# Mutations in an antibody Fv directed against a DUF2190 family protein

The target was a DUF2190 family protein from Enterobacteriaceae: MSKNYVQDGTTVEWVNDSGKTVLSGELVVKDNLIGVAHADILQDGSGVLHTTGIFALPKEAEELTQGKRVYLRSDTATLTATESGNALVGTVWAAAETSDATVCVRLGY

The starting Fv, with heavy (HC) and light (LC) chains each numbered sequentially, was: VH: QVQLVQSGAEVKKPGSSVKVSCKASGGSFIFASRHWVRQAPGQGLEYLGYIEVLPGITNYNEKFKGRVTITADKSTSTAYMELSSLRSEDTAVYYCARRSDGSGGSSGAYWGQGTMVTVSS VL: DVVMTQSPLSLPVTLGQPASISCRSSQSLLDAKGKNALYWFQQRPGQSPRRLIYKASNRSSGVPDRFSGSGSGTDFTLKISRVEAEDVGVYYCMQDLTPPLTFGQGTKLEIK

Predicted complex (target, then binder):
């Protein structure tokens, strides 16, 4: 093992400074850090965010094809393939139709 | 290519339930939603709801007031639609449908052959 | 629910003549990417529906080029440039922007 190895990087500890309780399964965006809360994280509490994995996340009314990059619209808290003005979340794992409520996304890439 | 094969015709009494199956072959079962649509004799098409197979998430047309349940069995590549508390106006041909695979895929690319459900006393 | 209104509901056409079917939605069908969530289906007698057009103007594989779709927002048209005997059936528009998915009433195309 390399002496500079720290951890697998599949999770990150995060102190919740959002102003509210973050619920298990909720997508959290902090600058360029994107993660899904493992469990409920109280305001000012510490918890774990998943930085990889496949999650079903809310999406805009648009078709999303496998392999597309998806980005978070902060105003709606929903995913879109439109990059401009939106934070990168990950890659579409399974195609989603326009009317689907969610899209399965691999976080990070 | 993708084929959707539905279960055979059924005759039901009012107040009972029906469960129609839709078996998929070709293409990916888990990577496409399954939609259910019906058509009463001489009438137009009416939407029942869908399932996003991979996460198991469903959305139902509220017109059916909790009478419809859509499920999927990944091990048999089969989606199901169950309609309970049947009425004579539920007499219809029931269709399953899905999107095409790959890039450029969109709704309604593949349809099952239809299942006639007759509700009579 | 998004209401889809077709006209005409009955369309008798002479072989070889053009046909045009209108579909209007109660709200815009433009999705988050500016694509129209509007579809056209053909149902021949005794058969399952067959998709002709997706996203307002794209022909499905195997659909003859005499079929074309146009329009945007709330107003859409299906055109058949030269009607053939095999075109007999009922034509439906559908939206998939917002659940529940909704269909127009259908347009029955007949040869006079």
């Amino acid at each position: 093992m390399s002496k500079n190895y720290v951890q697998d990087g599949t999770t990150v500890e995060w102190v919740n400074d959002s102003g509210k309780t973050v619920l298990s399964g909720e997508l959290v965006v902090k600058d360029n850090l994107i993660g899904v809360a493992h469990a409920d994280i109280l305001q000012d509490g510490s918890g774990v965010l998943h930085t990889t994995g496949i999650f079903a996340l809310p999406k805009e009314a648009e078709e999303l094809t496998q392999g597309k990059r998806v980005y978070l619209r902060s105003d709606t808290a929903t995913l879109t393939a439109t990059e401009s003005g939106n934070a990168l979340v990950g890659t579409v794992w399974a195609a989603a139709e326009t009317s689907d409520a969610t899209v399965c996304v691999r976080l990070g890439y | 290519q993708v084929q959707l094969v539905q279960s055979g015709a059924e005759v039901k009494k009012p107040g009972s339930s029906v469960k129609v199956s839709c078996k998929a072959s070709g293409g990916s079962f888990i990577f496409a939603s399954r939609h259910w649509v019906r058509q009463a004799p001489g009438q137009g098409l009416e939407y029942l709801g869908y399932i996003e197979v991979l996460p198991g998430i469903t959305n139902y047309n509220e017109k059916f007031k909790g009478r419809v349940t859509i499920t999927a069995d990944k091990s048999t590549s089969t989606a199901y639609m169950e309609l309970s508390s049947l009425r004579s106006e539920d007499t219809a041909v029931y269709y399953c449908a899905r999107r095409s695979d790959g890039s450029g895929g969109s709704s309604g690319a593949y349809w099952g052959q239809g299942t006639m459900v007759t509700v009579s006393s | 629910d998004v209401v889809m209104t077709q006209s005409p509901l009955s369309l008798p056409v002479t072989l070889g003549q053009p046909a045009s079917i209108s579909c209007r939605s109660s709200q815009s069908l433009l999705d988050a990417k500016g694509k129209n969530a509007l579809y056209w289906f053909q149902q021949r007698p005794g058969q399952s529906p067959r998709r002709l057009i997706y996203k307002a103007s794209n022909r499905s594989s195997g659909v003859p080029d005499r079929f074309s779709g146009s329009g945007s927002g709330t107003d859409f048209t299906l055109k058949i440039s030269r009607v053939e005997a095999e075109d007999v059936g009922v034509y439906y528009c559908m939206q998939d922007l917002t659940p529940p998915l909704t269909f127009g009433q259908g347009t029955k195309l007949e040869i006079k």

All structures here were modeled, and every effect on binding is a prediction drawn from them, not a measurement.

## HC R99G, HC S103G and LC K55Q

HC R99 and LC K55 formed salt bridges with target E63, while HC S103 grazed T65. The variant carrying all three mutations showed parity in predicted affinity and was not kept. LC Q55 and the HC S106 backbone hydrogen-bonded to E63, perhaps offsetting the lost charge pairs.

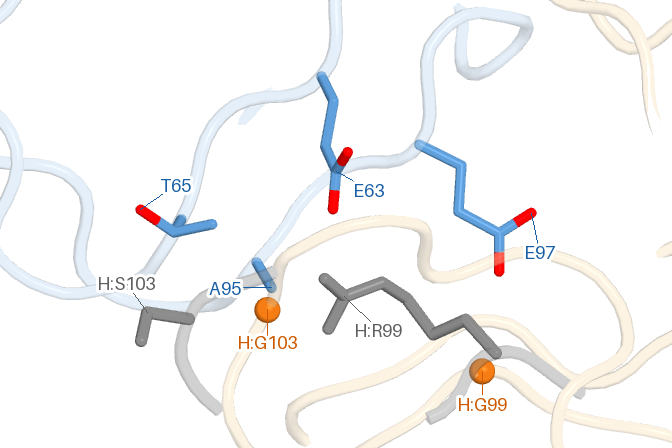
HC R99G and S103G near target E63, T65 and E97, with old side chains gray, new ones orange and target residues blue. The close-ups each come from a single predicted structure, whose polar contacts are dashed; the text counts only contacts that most of the models share.

## HC S33E, HC E52M and LC L97D

HC S33 hydrogen-bonded to target D100 and HC E52 to A101 and T102, while LC L97 lay at the interface's edge. Adding these mutations was predicted to make binding far weaker. No reliable pose emerged; new carboxylates near an acidic surface may have contributed.

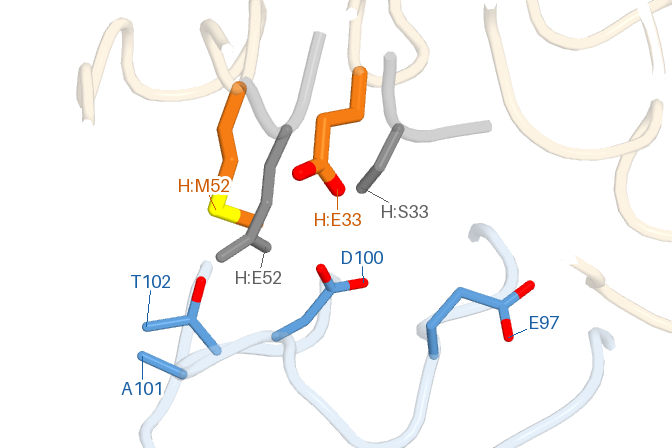
HC E52M and S33E beside target E97, D100, A101 and T102.

## HC S33R, HC S103Q and LC A32L

HC S33 bonded to target D100, HC S103 brushed T65, and LC A32 shared a backbone hydrogen bond with A61. Engineered into the working design, the mutations preserved predicted binding and were not retained. HC R33 formed a salt bridge with D100, but LC L32 lost the backbone bond, suggesting a trade-off.

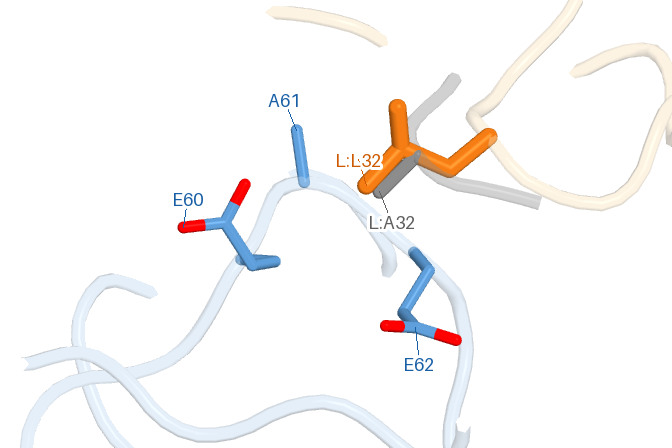
LC A32L beside target E60, A61 and E62.

## HC S33A and LC A32S

HC S33 offered its hydroxyl to target D100, and LC A32 rested against E62. The computed effect of the pair was neutral, leaving the working design unchanged. HC A33 lost contact, while LC S32 added hydrogen bonds to A61 and E62, possibly in compensation.

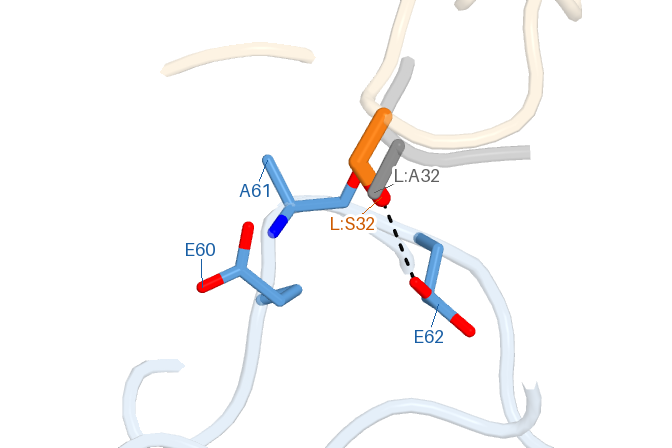
LC A32S beside target E60, A61 and E62.

## HC L54F, HC R99V and HC S103G

HC L54 lay against target C104, HC R99 paired with E63, and HC S103 skimmed T65. This variant gained predicted affinity and became the working design. HC F54 still met C104, HC V99 touched E97 without the salt bridge, and HC G103 made no lasting contact. The ring may have suited the strand surface better, but the contacts did not clearly explain the gain.

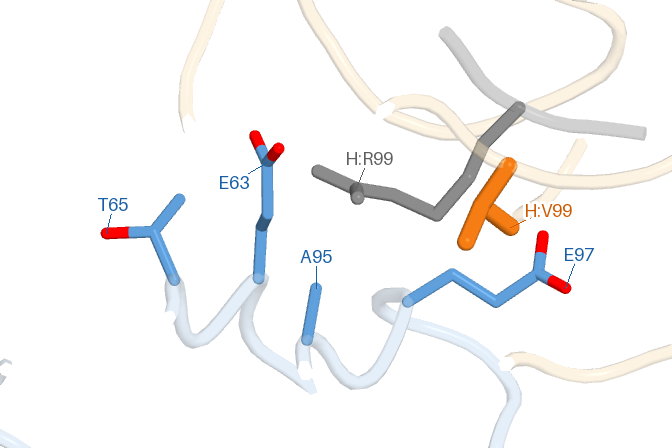
HC R99V near target E63, A95 and E97.

## HC D101E, HC G102R and HC S106T

HC D101 and G102 lightly touched target A95 and T65, respectively, and HC S106 leaned on E63. Adding these mutations was expected to weaken binding. Their loop nevertheless gained backbone hydrogen bonds to E63, so the contacts left the loss unexplained.

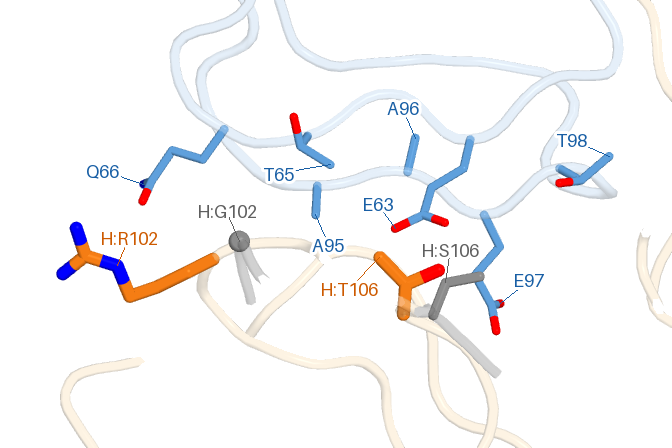
HC S106T and G102R near target E63, T65, Q66 and E97.

## HC G105Y and LC P99T

HC G105 grazed target E63, and LC P99 sat against target S99. Built into the working design, the pair greatly loosened predicted binding. The complex could not be modeled with confidence; tyrosine may have crowded the loop, or removing proline may have relaxed a useful turn.

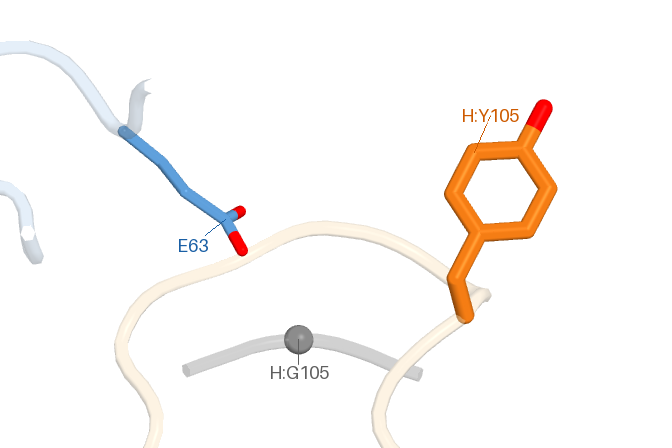
HC G105Y near target E63, overlaid on the working design's pose.

## HC E52N, LC K33V and LC D96W

HC E52 hydrogen-bonded to target A101 and T102, LC K33 to T82, and LC D96 to S99. The predicted effect of replacing them was strongly detrimental. All these bonds disappeared, and HC N52 engaged A95 and D100 instead, suggesting a shifted pose.

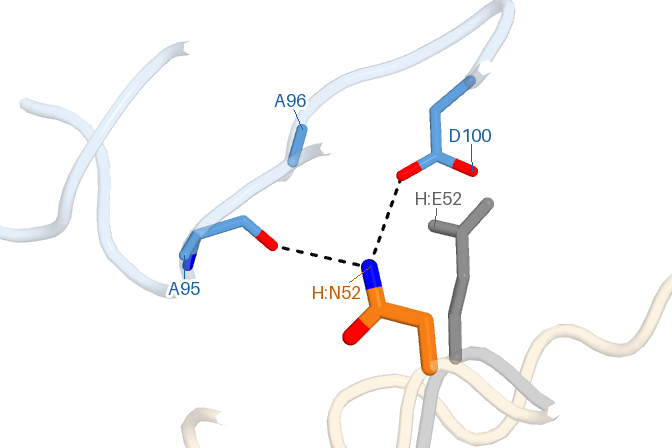
HC E52N near target A95 and D100, with the earlier binder overlaid on the new pose.

## HC E52W, LC A32H and LC K33N

HC E52 held the target backbone at A101 and T102, LC A32 bonded to A61, and LC K33 contacted E62 and T82. This variant showed a large loss of predicted affinity. Both new LC residues made hydrogen bonds, whereas HC W52 merely lay against A96 and T102 through C104, probably a poor substitute for glutamate's polar contacts.

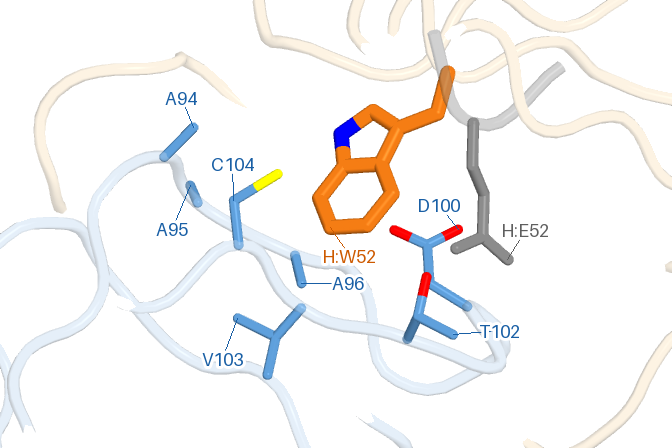
HC E52W beside target A96, T102, V103 and C104.

## HC P55W, HC V99Y and HC G102L

HC P55 rested on target A56 and HC V99 on E97, while HC G102 brushed T65. Adding these mutations was predicted to make binding much weaker. No dependable pose was found, though enlarging three residues at once plausibly overfilled the interface.

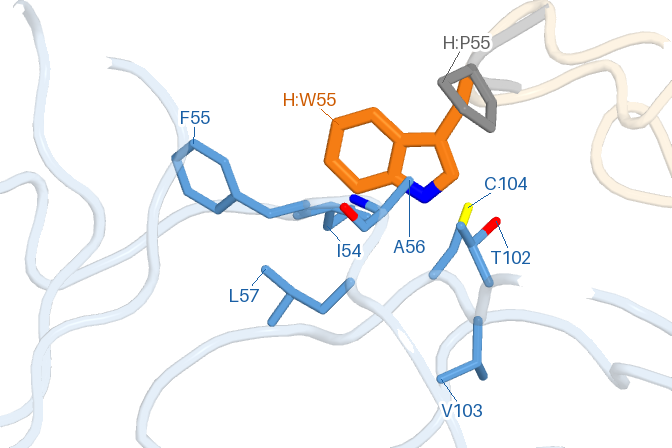
HC P55W near target A56, T102 and C104, overlaid on the working design's pose.

## HC R34H and HC E52R

HC R34 had no stable target contact, and HC E52 bonded to target A101 and T102 beside the like-charged D100. Engineered into the working design, the pair loosened predicted binding. HC R52 formed a salt bridge with D100 and kept T102 but released A101, while HC S33 lost its bond to D100. Matching charges apparently did not repay the rearrangement.

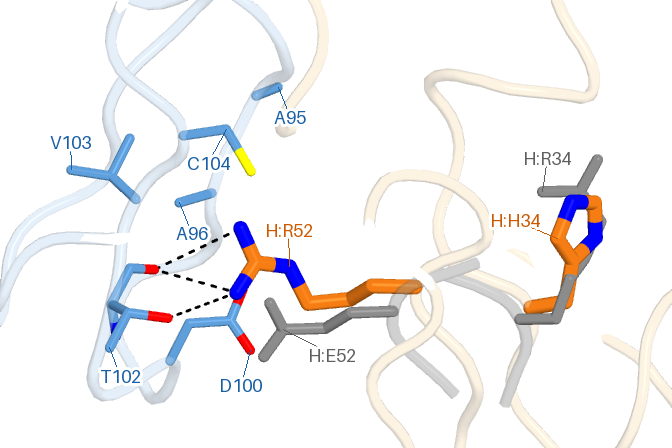
HC E52R and R34H with target D100 and T102, the earlier binder overlaid on the new pose.

## HC E52I, LC D31M and LC A32Y

HC E52 engaged target D100 through T102, LC D31 touched E62, and LC A32 bonded to A61. The computed effect of these mutations was severely detrimental. Without a trustworthy pose the cause remained uncertain, although isoleucine could not have supplied glutamate's side-chain hydrogen bonds.

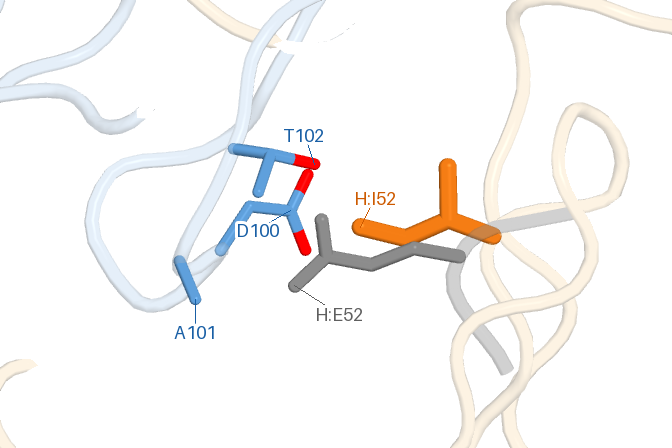
HC E52I near target D100, A101 and T102, overlaid on the working design's pose.

## HC F31Y and LC K33A

HC F31 lay on target A94, and LC K33 touched E62 and bonded to T82. This variant gained predicted affinity, and both mutations were carried forward. HC Y31 spread across W93, A94 and C104, LC A33 retained E62, and HC R98 gained a salt bridge with E97. Broader aromatic packing probably helped, though neither mutation was tested alone.

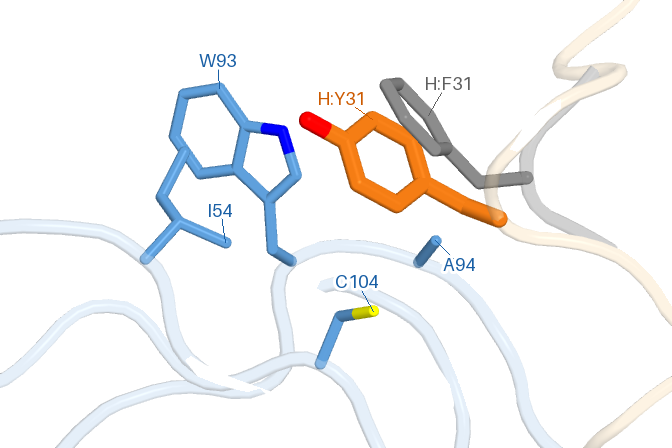
HC F31Y beside target W93, A94 and C104.

## HC V99R, LC L30V and LC P99L

HC V99 now scarcely reached target E97, LC L30 made no persistent contact, and LC P99 met target S99. Adding these mutations was predicted to tighten binding, and all entered the working design. HC R99 lay along E97 and bonded to the A95 backbone, HC G103 gained a backbone bond with Q66, and LC L99 kept the S99 contact. Better backbone anchoring may have accounted for the gain.

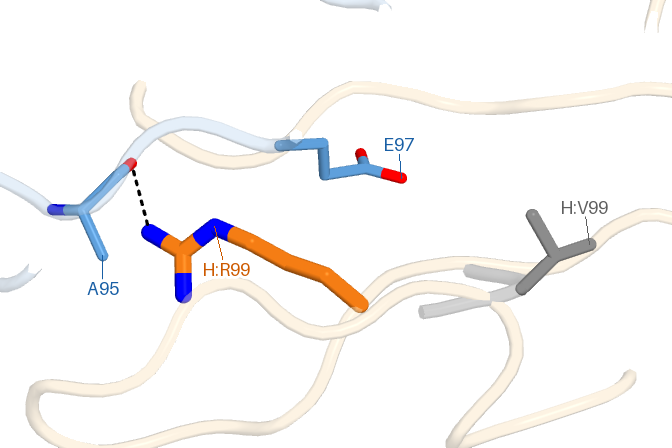
HC V99R beside target A95 and E97, with the earlier binder overlaid on the new pose.

## HC S106L and LC D31Y

HC S106 skimmed target E63, and LC D31 rested against E62. Introduced into the working design, the pair sharply loosened predicted binding. Both larger side chains added packing, but backbone bonds to target Q66 and A61 vanished, suggesting that bulk displaced the loops.

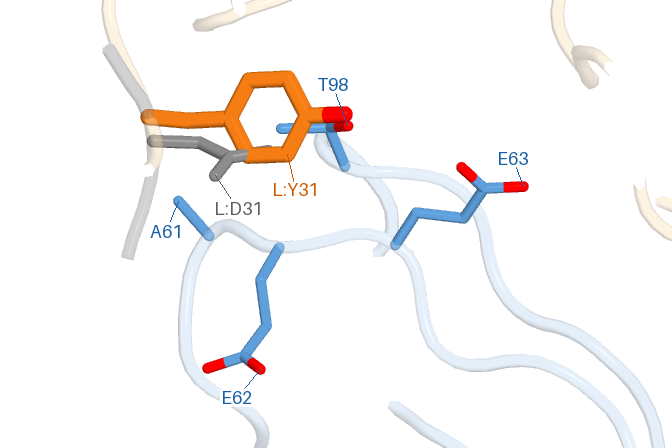
LC D31Y beside target A61, E62 and T98.

## HC Y50F and HC G104F

HC Y50 lay against target D100 and bonded to the A101 backbone, while HC G104 grazed E63, T65 and A95. The predicted effect of the pair was detrimental. HC F50 kept the packing without the bond and HC F104 added little, so the missing hydroxyl was a plausible cause.

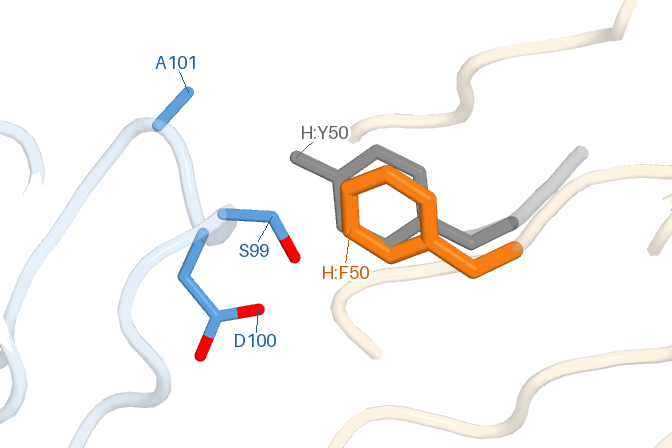
HC Y50F beside target S99, D100 and A101.

## HC F54K, HC R99F and HC G103A

HC F54 covered target A56 and C104, while HC R99 and G103 bonded to the backbone at A95 and Q66, respectively. This variant showed a steep loss of predicted affinity. It yielded no credible pose; a charge on the nonpolar patch or the loss of arginine's hydrogen bond could have contributed.

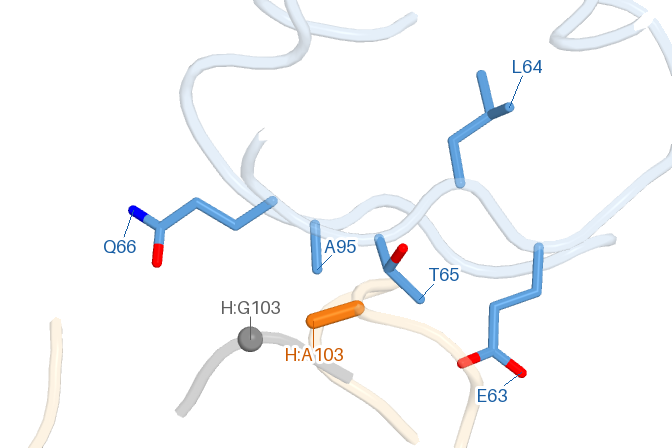
HC G103A near target T65, Q66 and A95, overlaid on the working design's pose.

## The final design and the target's preferences

The best design carried HC F31Y, L54F and S103G with LC L30V, K33A and P99L, while HC position 99 had returned to arginine. It was predicted to bind far better than the start, with a moderately confident interface.

Its sequence was: VH: QVQLVQSGAEVKKPGSSVKVSCKASGGSFIYASRHWVRQAPGQGLEYLGYIEVFPGITNYNEKFKGRVTITADKSTSTAYMELSSLRSEDTAVYYCARRSDGGGGSSGAYWGQGTMVTVSS VL: DVVMTQSPLSLPVTLGQPASISCRSSQSLVDAAGKNALYWFQQRPGQSPRRLIYKASNRSSGVPDRFSGSGSGTDFTLKISRVEAEDVGVYYCMQDLTLPLTFGQGTKLEIK

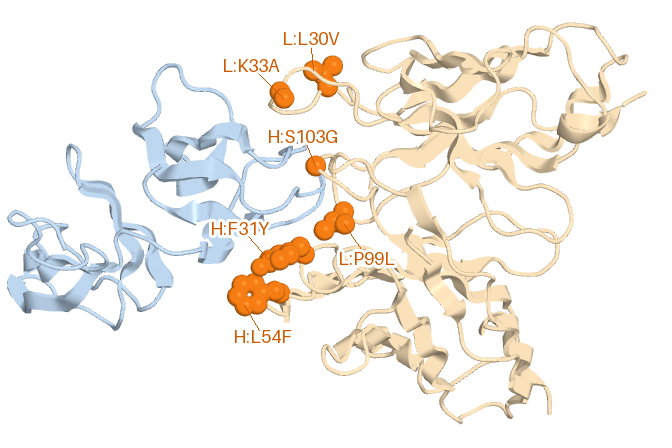
The final complex, with the target pale blue, the binder pale orange and side chains differing from the start as orange spheres.

Because mutations came in groups, preferences at single positions remained inferences. The predictions favored aromatic residues at HC 31 and 54, over the nonpolar patch of target A56, W93, A94 and C104. They also favored hydrogen bonds to the target backbone, made by HC Y50, E52, R99 and G103 and by LC A32. Every variant replacing HC E52 fared worse, despite that residue's proximity to target D100.

The target's acidic loops were met by polar or basic side chains: HC H35 and S107 at E97, HC S33 at D100, and LC K55 at E63. Extra salt bridges, however, guaranteed no gain. Alanine sufficed at LC 33, and leucine was accommodated at LC 99. The predictions disfavored variants with added acids near target D100, aromatics at HC 99, large hydrophobic residues at LC 31, or more bulk at HC 102 and 104 through 106.